Review of minibinder variants against a DUF4314 domain-containing protein

The target was a DUF4314 domain-containing protein from Oscillospiraceae: MNRMPSKEQVEYIRERYPAGTRVILHAMGDPQAPPPGTGGTVVYVDDAGQIGVRWDSGSSLALIPGVDSFSRESAQEKNKLRRPQGAER

The starting design was an 89-residue minibinder: SGKDFAEVFIKLFKEIMKSNFSEKAIKKAVKKMKKELPFLKNVPDKVLEEAFQFAVEKAKKKGGKLSELEFEKLANLFRKLVRPYFAYQ

Computed backbone of the complex, before any changes:
Amino acid sequence: MNRMPSKEQVEYIRERYPAGTRVILHAMGDPQAPPPGTGGTVVYVDDAGQIGVRWDSGSSLALIPGVDSFSRESAQEKNKLRRPQGAER
Amino acid sequence: SGKDFAEVFIKLFKEIMKSNFSEKAIKKAVKKMKKELPFLKNVPDKVLEEAFQFAVEKAKKKGGKLSELEFEKLANLFRKLVRPYFAYQ
């Protein structure tokens, strides 16, 4: 998808992924992506809607909602989470 | 997976900063980056040069002194700008 996020979409992402949020990677089309299933901790959301993550593997590659596949960690399971894009569980 | 992209970017960007952000240092950084990160081989040099120039403008707005987190944010911003051109596995 080549859609750029609006400021409203960025704010929505920040609300759902505050710093400290745990995520799990499912798929990222990047040669240096961590393995699928890798956990990480959200550090920031930038003005371009990227979610900055400190992966448990040591990587700092950012997630792009609507492009990369990821979900929040199961500690927030059972909640019906409506993610903007790319996230699933 | 080879050398880490963020580590390579930060090393080269610091060299650019030491050169007072010279165009010549940017062109050298592009060549070095492609040598250290072969998955960038399909990215036109001009794209990498422009991405470095964008990072330079961001660094200048912060007064030229960057924290480690700010370097990581720049690396991720740079990567987002060039990611569409990566050689894909």

All structures, and the effect of every edit, were computed predictions rather than measurements.

The first candidate changed Asn76 to Ile in the binder's fourth helix. The asparagine had hydrogen-bonded to target Tyr44 and the backbone of Ser60 and Ala62, while resting against Ala62. Against the starting design, which served as the parent, the edit was predicted to give a poorer binder. No reliable bound arrangement emerged, plausibly because an isoleucine side chain cannot form those hydrogen bonds.

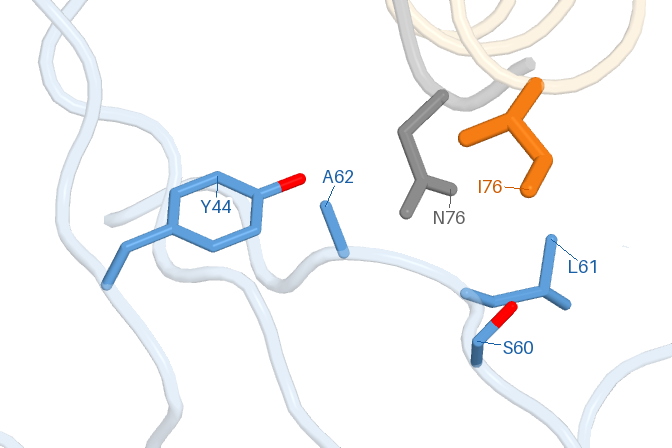
Asn76 to Ile, with the old side chain in gray, the new one in orange, and target Tyr44, Ser60, Leu61 and Ala62 in blue. Throughout, dashed lines are the polar contacts of just the one model drawn; the discussion ignores those that don't recur across predictions.

Arg79 to Pro, on the same binder helix, replaced a residue that formed a salt bridge with target Asp30, hydrogen-bonded to Gln32 and lay against Leu61. The edit was computed to be unfavorable for binding. The binder could not be placed with confidence; proline removes the charge and may also have distorted the helix.

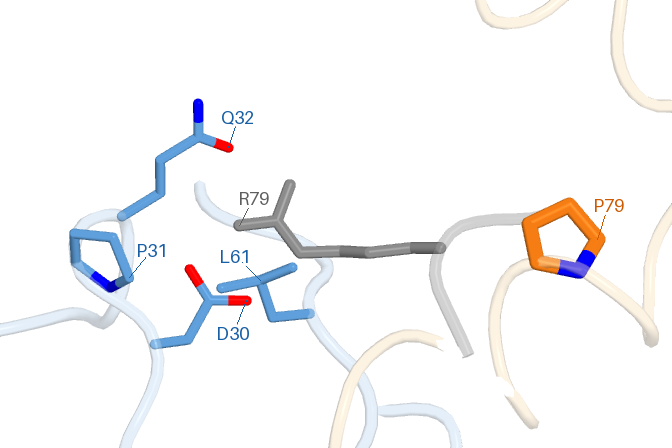
Arg79 to Pro beside target Asp30, Pro31, Gln32 and Leu61.

The next candidate combined Asp4 to Arg, at a binder loop position that grazed target Gln32, with Arg79 to Lys, at the salt bridge to target Asp30. The thing to know about this pair is that it weakened the predicted interaction. Its contacts were uncertain. Lysine keeps the charge but lacks arginine's broad hydrogen-bonding head, although either edit could have been responsible.

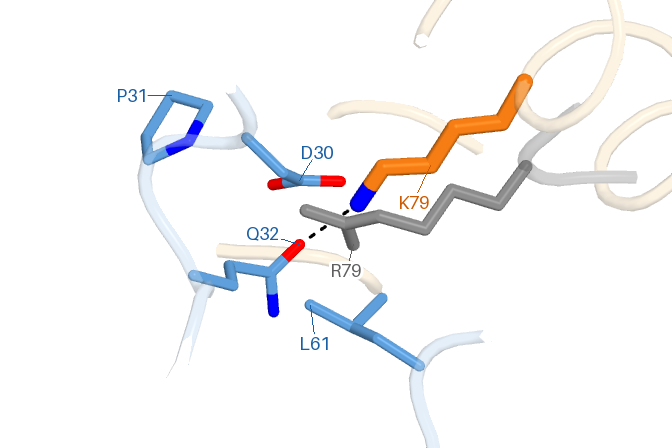
Arg79 to Lys beside target Asp30, Pro31, Gln32 and Leu61.

Arg79 to Ala, made alone, shortened the side chain that had reached target Asp30, Gln32 and Leu61. Carrying it, the binder formed a weaker modelled interaction than the parent, with no dependable placement. Alanine suits a helix well, so the loss of the arginine's contacts seemed a likelier cause than damage to the fold.

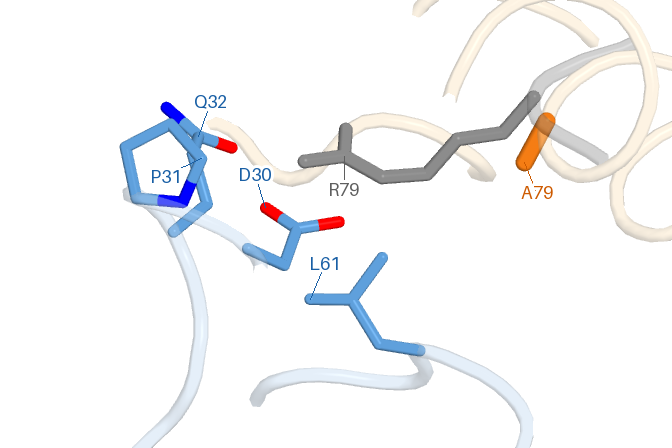
Arg79 to Ala with target Asp30, Pro31, Gln32 and Leu61.

Lys3 to Thr came together with Arg79 to Tyr. Binder Lys3, in the opening loop, had hydrogen-bonded through its backbone to target Gln32, and Arg79 had paired with target Asp30. All told, this candidate was predicted to bind more weakly. Its position on the target was unresolved. Tyrosine cannot make the salt bridge, but the effects of the two edits were not separable.

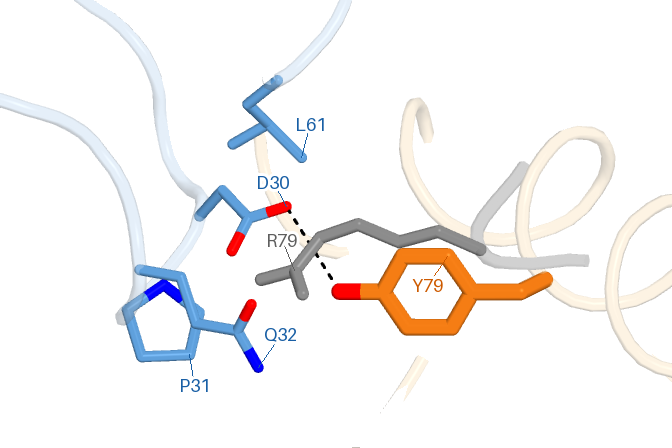
Arg79 to Tyr with target Asp30, Pro31, Gln32 and Leu61.

Lys73 to Val altered a fourth-helix residue that leaned on target Tyr44. Compared with the parent, the result was expected to be a poorer binder. There was no trustworthy complex to inspect, but a short, branched valine may not reach the ring as lysine's long chain did, and it is less suited to a helix.

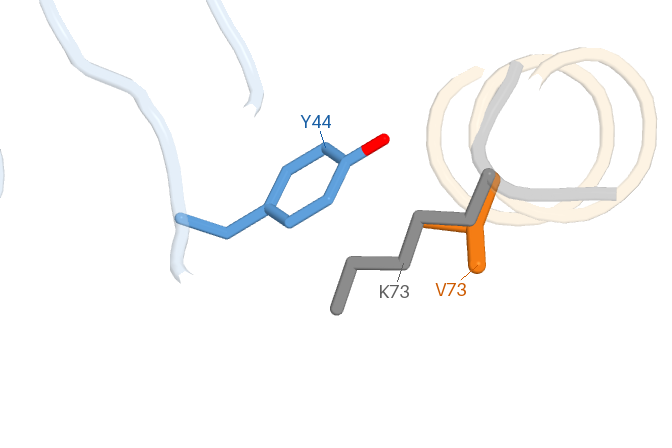
Lys73 to Val near target Tyr44, with the variant laid onto the parent's pose.

Arg83 to Ser, farther along that helix, replaced a side chain that lay against target Ile64 and formed a salt bridge with Asp68. The edit was unfavorable for predicted binding. The new contacts could not be established, though serine is presumably too short for the packing and has no charge to offer the aspartate.

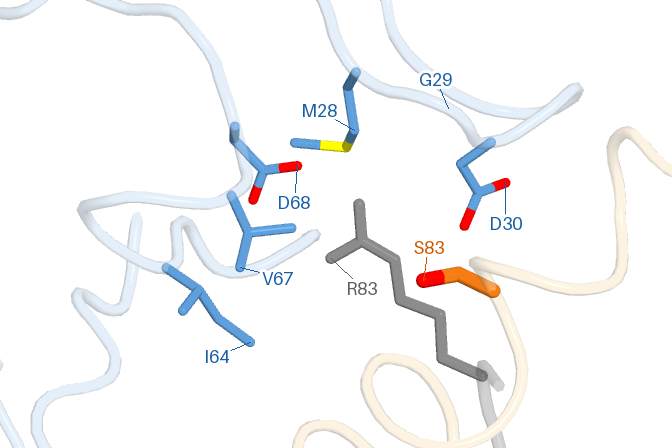
Arg83 to Ser among target Met28, Gly29, Asp30, Ile64, Val67 and Asp68.

Asn76 to Tyr and Arg79 to Ile together changed the binder residues that engaged target Tyr44, Ser60 and Ala62, and target Asp30, Gln32 and Leu61, respectively. The main point is that the pair weakened the computed interaction. No binding geometry was convincing. Both edits removed polar groups that had fitted the site, and the result agreed with the single edits at these positions.

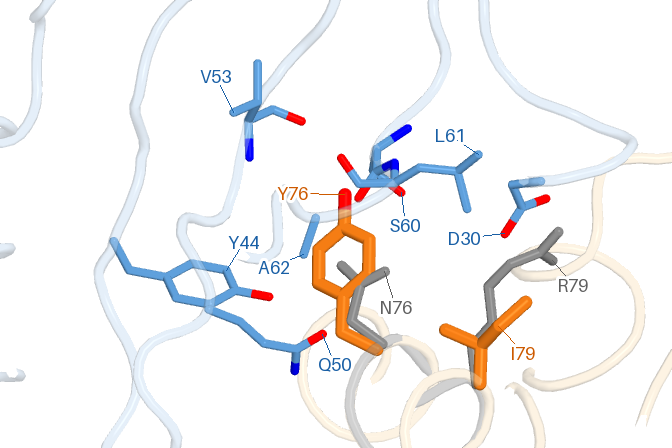
Asn76 to Tyr and Arg79 to Ile, overlaid on the parent's pose, with target Asp30, Tyr44, Gln50, Val53, Ser60, Leu61 and Ala62.

Lys3 to Ser changed only the binder loop residue whose backbone bonded to target Gln32. With this edit, the binder's predicted interaction was weaker than the parent's, and its placement was in doubt. Serine can offer the same backbone bond, so the contacts did not explain the result.

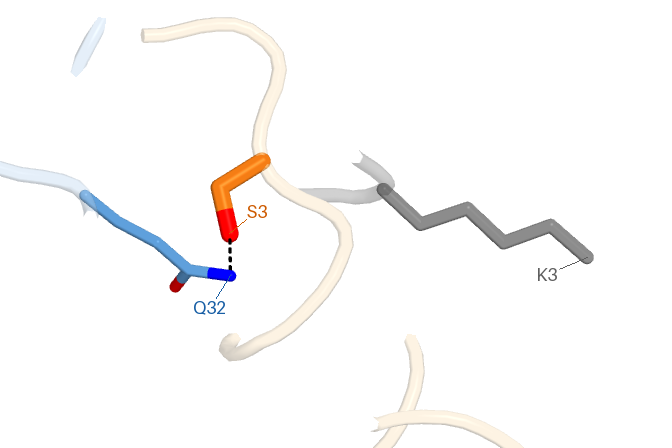
Lys3 to Ser next to target Gln32.

Asn76 to Pro exchanged the amide that had bonded to target Tyr44 and the backbone of Ser60 and Ala62 for a ring. Overall, the candidate was modelled as binding more weakly. It had no well-defined position on the target, probably because proline both gives up those bonds and interrupts a helix's own hydrogen bonding.

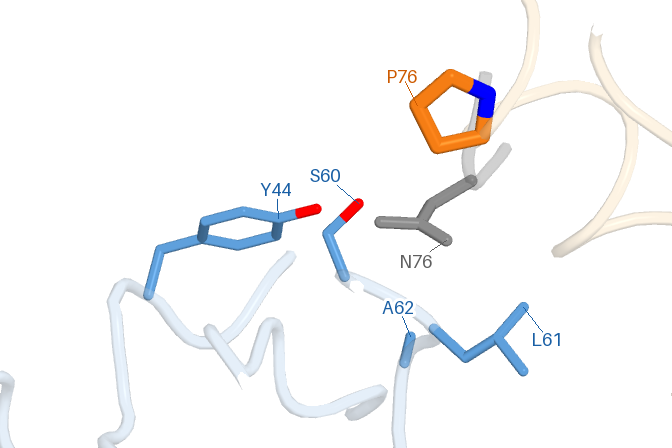
Asn76 to Pro with target Tyr44, Ser60, Leu61 and Ala62.

Phe5 to Asn, in the binder's first helix, altered another residue whose backbone hydrogen-bonded to target Gln32. Against the parent, it was predicted to leave a poorer binder. The complex was too uncertain to read. A backbone bond does not account for a side-chain preference, although the ring may have helped hold this end of the binder in shape.

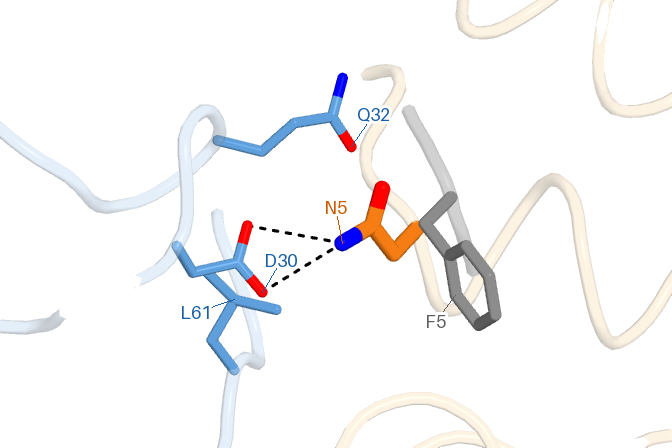
Phe5 to Asn near target Asp30, Gln32 and Leu61.

Leu37 to Phe was paired with Phe86 to Ser. Binder Leu37, in a loop, had only brushed target Gln32, while Phe86, in the fourth helix, had rested on target Pro31. The combination was computed to be unfavorable for binding and gave no reliable complex. Losing an aromatic ring against proline was a plausible cost, but the added bulk at position 37 could also have mattered.

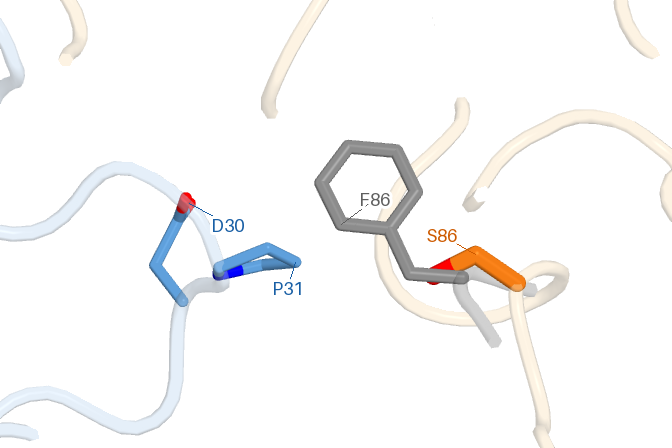
Phe86 to Ser by target Asp30 and Pro31, with the variant superimposed on the parent's pose.

Lys80 to Leu changed a fourth-helix residue that hydrogen-bonded to the backbone of target Ala48 and lay against Gln50 and Ile64. The thing to know about this edit is that it greatly strengthened the predicted interaction, and the candidate became the parent. Leucine kept the contacts with Gln50 and Ile64, while the bond to Ala48 disappeared, as did the one from binder Arg79 to target Gln32. The likely reason was that a nonpolar side chain could cover Ile64 without the cost of partly burying a charge.

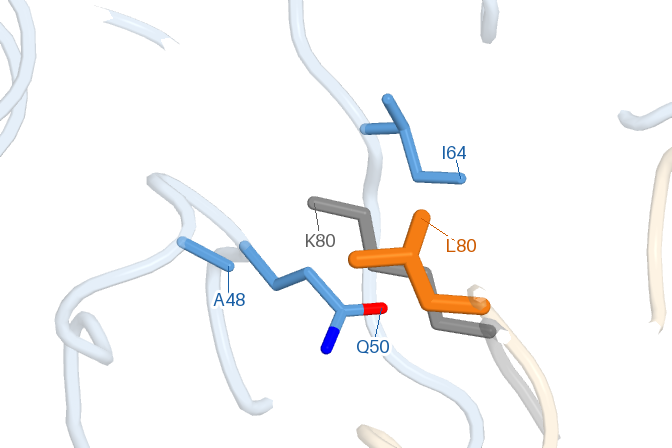
Lys80 to Leu with target Ala48, Gln50 and Ile64.

On the parent now carrying Leu80, Phe5 to His was combined with Pro84 to Met. Binder Phe5 had made its backbone bond to target Gln32, and Pro84, in the fourth helix, had no consistent target contact. Carrying both edits, the binder formed a weaker computed interaction than the parent. His5 kept the bond, Met84 grazed target Met4, and binder Arg79 gained a hydrogen bond to the backbone of target Ala62. However, binder Phe39 lost its packing against target Gln32, and binder Phe86 against target Pro31. A looser fit around that target loop may have been the cost, though neither edit was isolated.

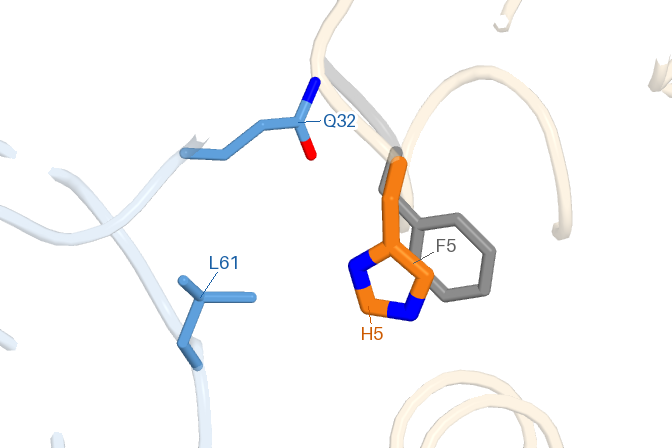
Phe5 to His near target Gln32 and Leu61.

Glu7 to Asp, at a first-helix position with no regular target contact, accompanied Leu80 to Arg, where the leucine sat against target Gln50 and Ile64. All told, this candidate was predicted to bind far more weakly. Asp7 likewise made no lasting contact. Arg80 kept the leucine's neighbors and restored the bond to the backbone of target Ala48, while binder Arg83 came off target Ile64. The resemblance to Lys80 suggested that positive charge suited this spot poorly even with a hydrogen bond, although a contribution from Asp7 could not be excluded.

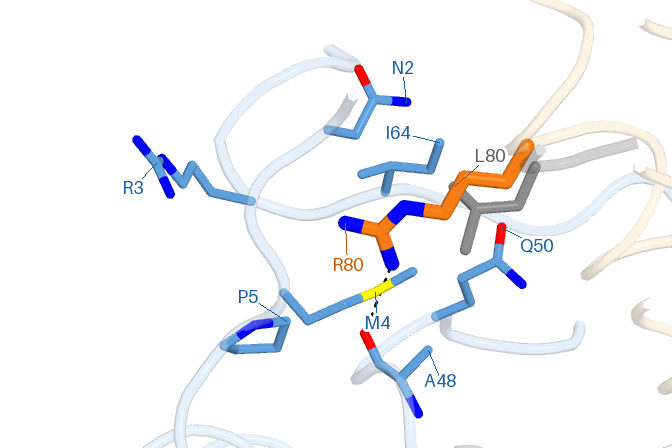
Leu80 to Arg with target Asn2, Arg3, Met4, Pro5, Ala48, Gln50 and Ile64.

Lys3 to Pro and Phe86 to Tyr changed the binder residues that bonded through the backbone to target Gln32 and rested on target Pro31, respectively. Against the parent, the pair was predicted to give a better binder, and both edits were carried forward with Leu80. Pro3 kept the backbone bond. Tyr86 stayed on Pro31 and also lay against target Asp30 and hydrogen-bonded to it. Binder Arg79 gained a bond to the backbone of target Ala62, while binder Arg83 lost its packing against target Ile64. The tyrosine hydroxyl may have added a useful polar contact and proline may have steadied the loop, but neither could be credited alone.

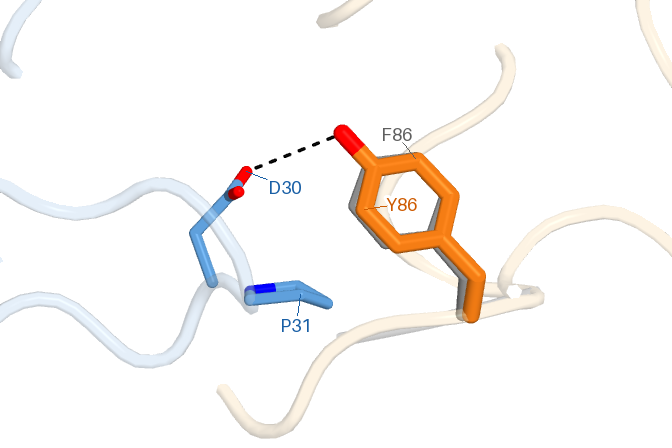
Phe86 to Tyr by target Asp30 and Pro31.

Asp4 to Asn was made with Asn76 to Asp. Binder Asp4 had lightly touched target Gln32. Binder Asn76 had bonded to target Tyr44 and the backbone of Ser60 and Ala62, and through its own backbone to Gln50. The pair was computed to be strongly unfavorable for binding and was not kept. Asn4 grazed target Gln32, Ser59 and Ser60, and binder Arg83 returned to target Ile64. Asp76 still bonded to Tyr44 and Gln50 and touched Ala62, but lost the bonds to the target backbone. Aspartate lacks the amide hydrogens that asparagine can donate to backbone carbonyls, which was the likeliest explanation, though the edit at position 4 was not ruled out.

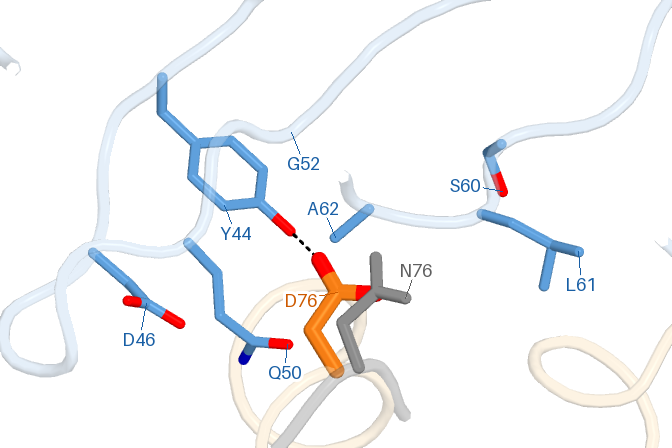
Asn76 to Asp among target Tyr44, Asp46, Gln50, Gly52, Ser60, Leu61 and Ala62.

The best design in the series carried Lys3 to Pro, Lys80 to Leu and Phe86 to Tyr. It ranked far above the start in predicted binding, and its interface was modelled with confidence.

Its sequence was: SGPDFAEVFIKLFKEIMKSNFSEKAIKKAVKKMKKELPFLKNVPDKVLEEAFQFAVEKAKKKGGKLSELEFEKLANLFRLLVRPYYAYQ

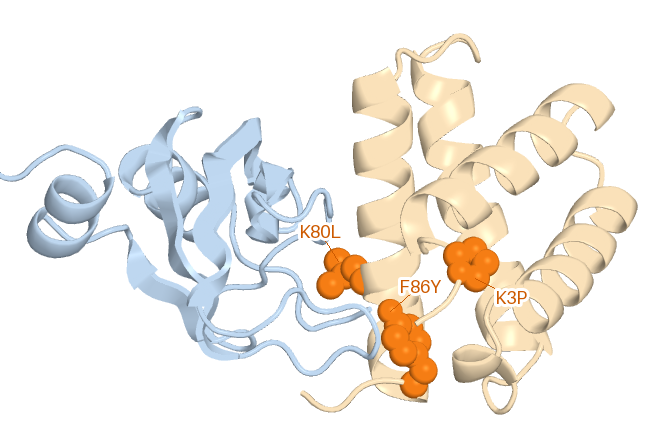
The whole final complex, with the target in pale blue, the binder in pale orange and the side chains that differ from the start as orange spheres.

The predictions favored a binder whose fourth helix carried most of the interface. At binder position 76 they favored asparagine, whose small, neutral amide could bond to the backbone of target Ser60 and Ala62 beside Tyr44. They favored arginine at 79, paired with target Asp30 and lying along Leu61, and arginine at 83, paired with target Asp68. Between these, position 80 did best as a nonpolar leucine against target Gln50 and Ile64. Position 86 did best with an aromatic ring on target Pro31, and tyrosine there, tested only alongside Pro3, also reached target Asp30. The long Lys73 side chain was preferred to valine against target Tyr44, which binder Leu69 also covered in the final design.

Away from that helix, the favored arrangement held target Gln32 with the backbones of binder Pro3 and Phe5, and set binder Phe39 against target Pro31 and Gln32. Serine at 3 and asparagine at 5 each lowered predicted binding, so a backbone contact did not make a side chain free to change. The predictions also argued against proline at 76 or 79, an acidic or hydrophobic replacement for Asn76, giving up either arginine, and a positive charge at 80.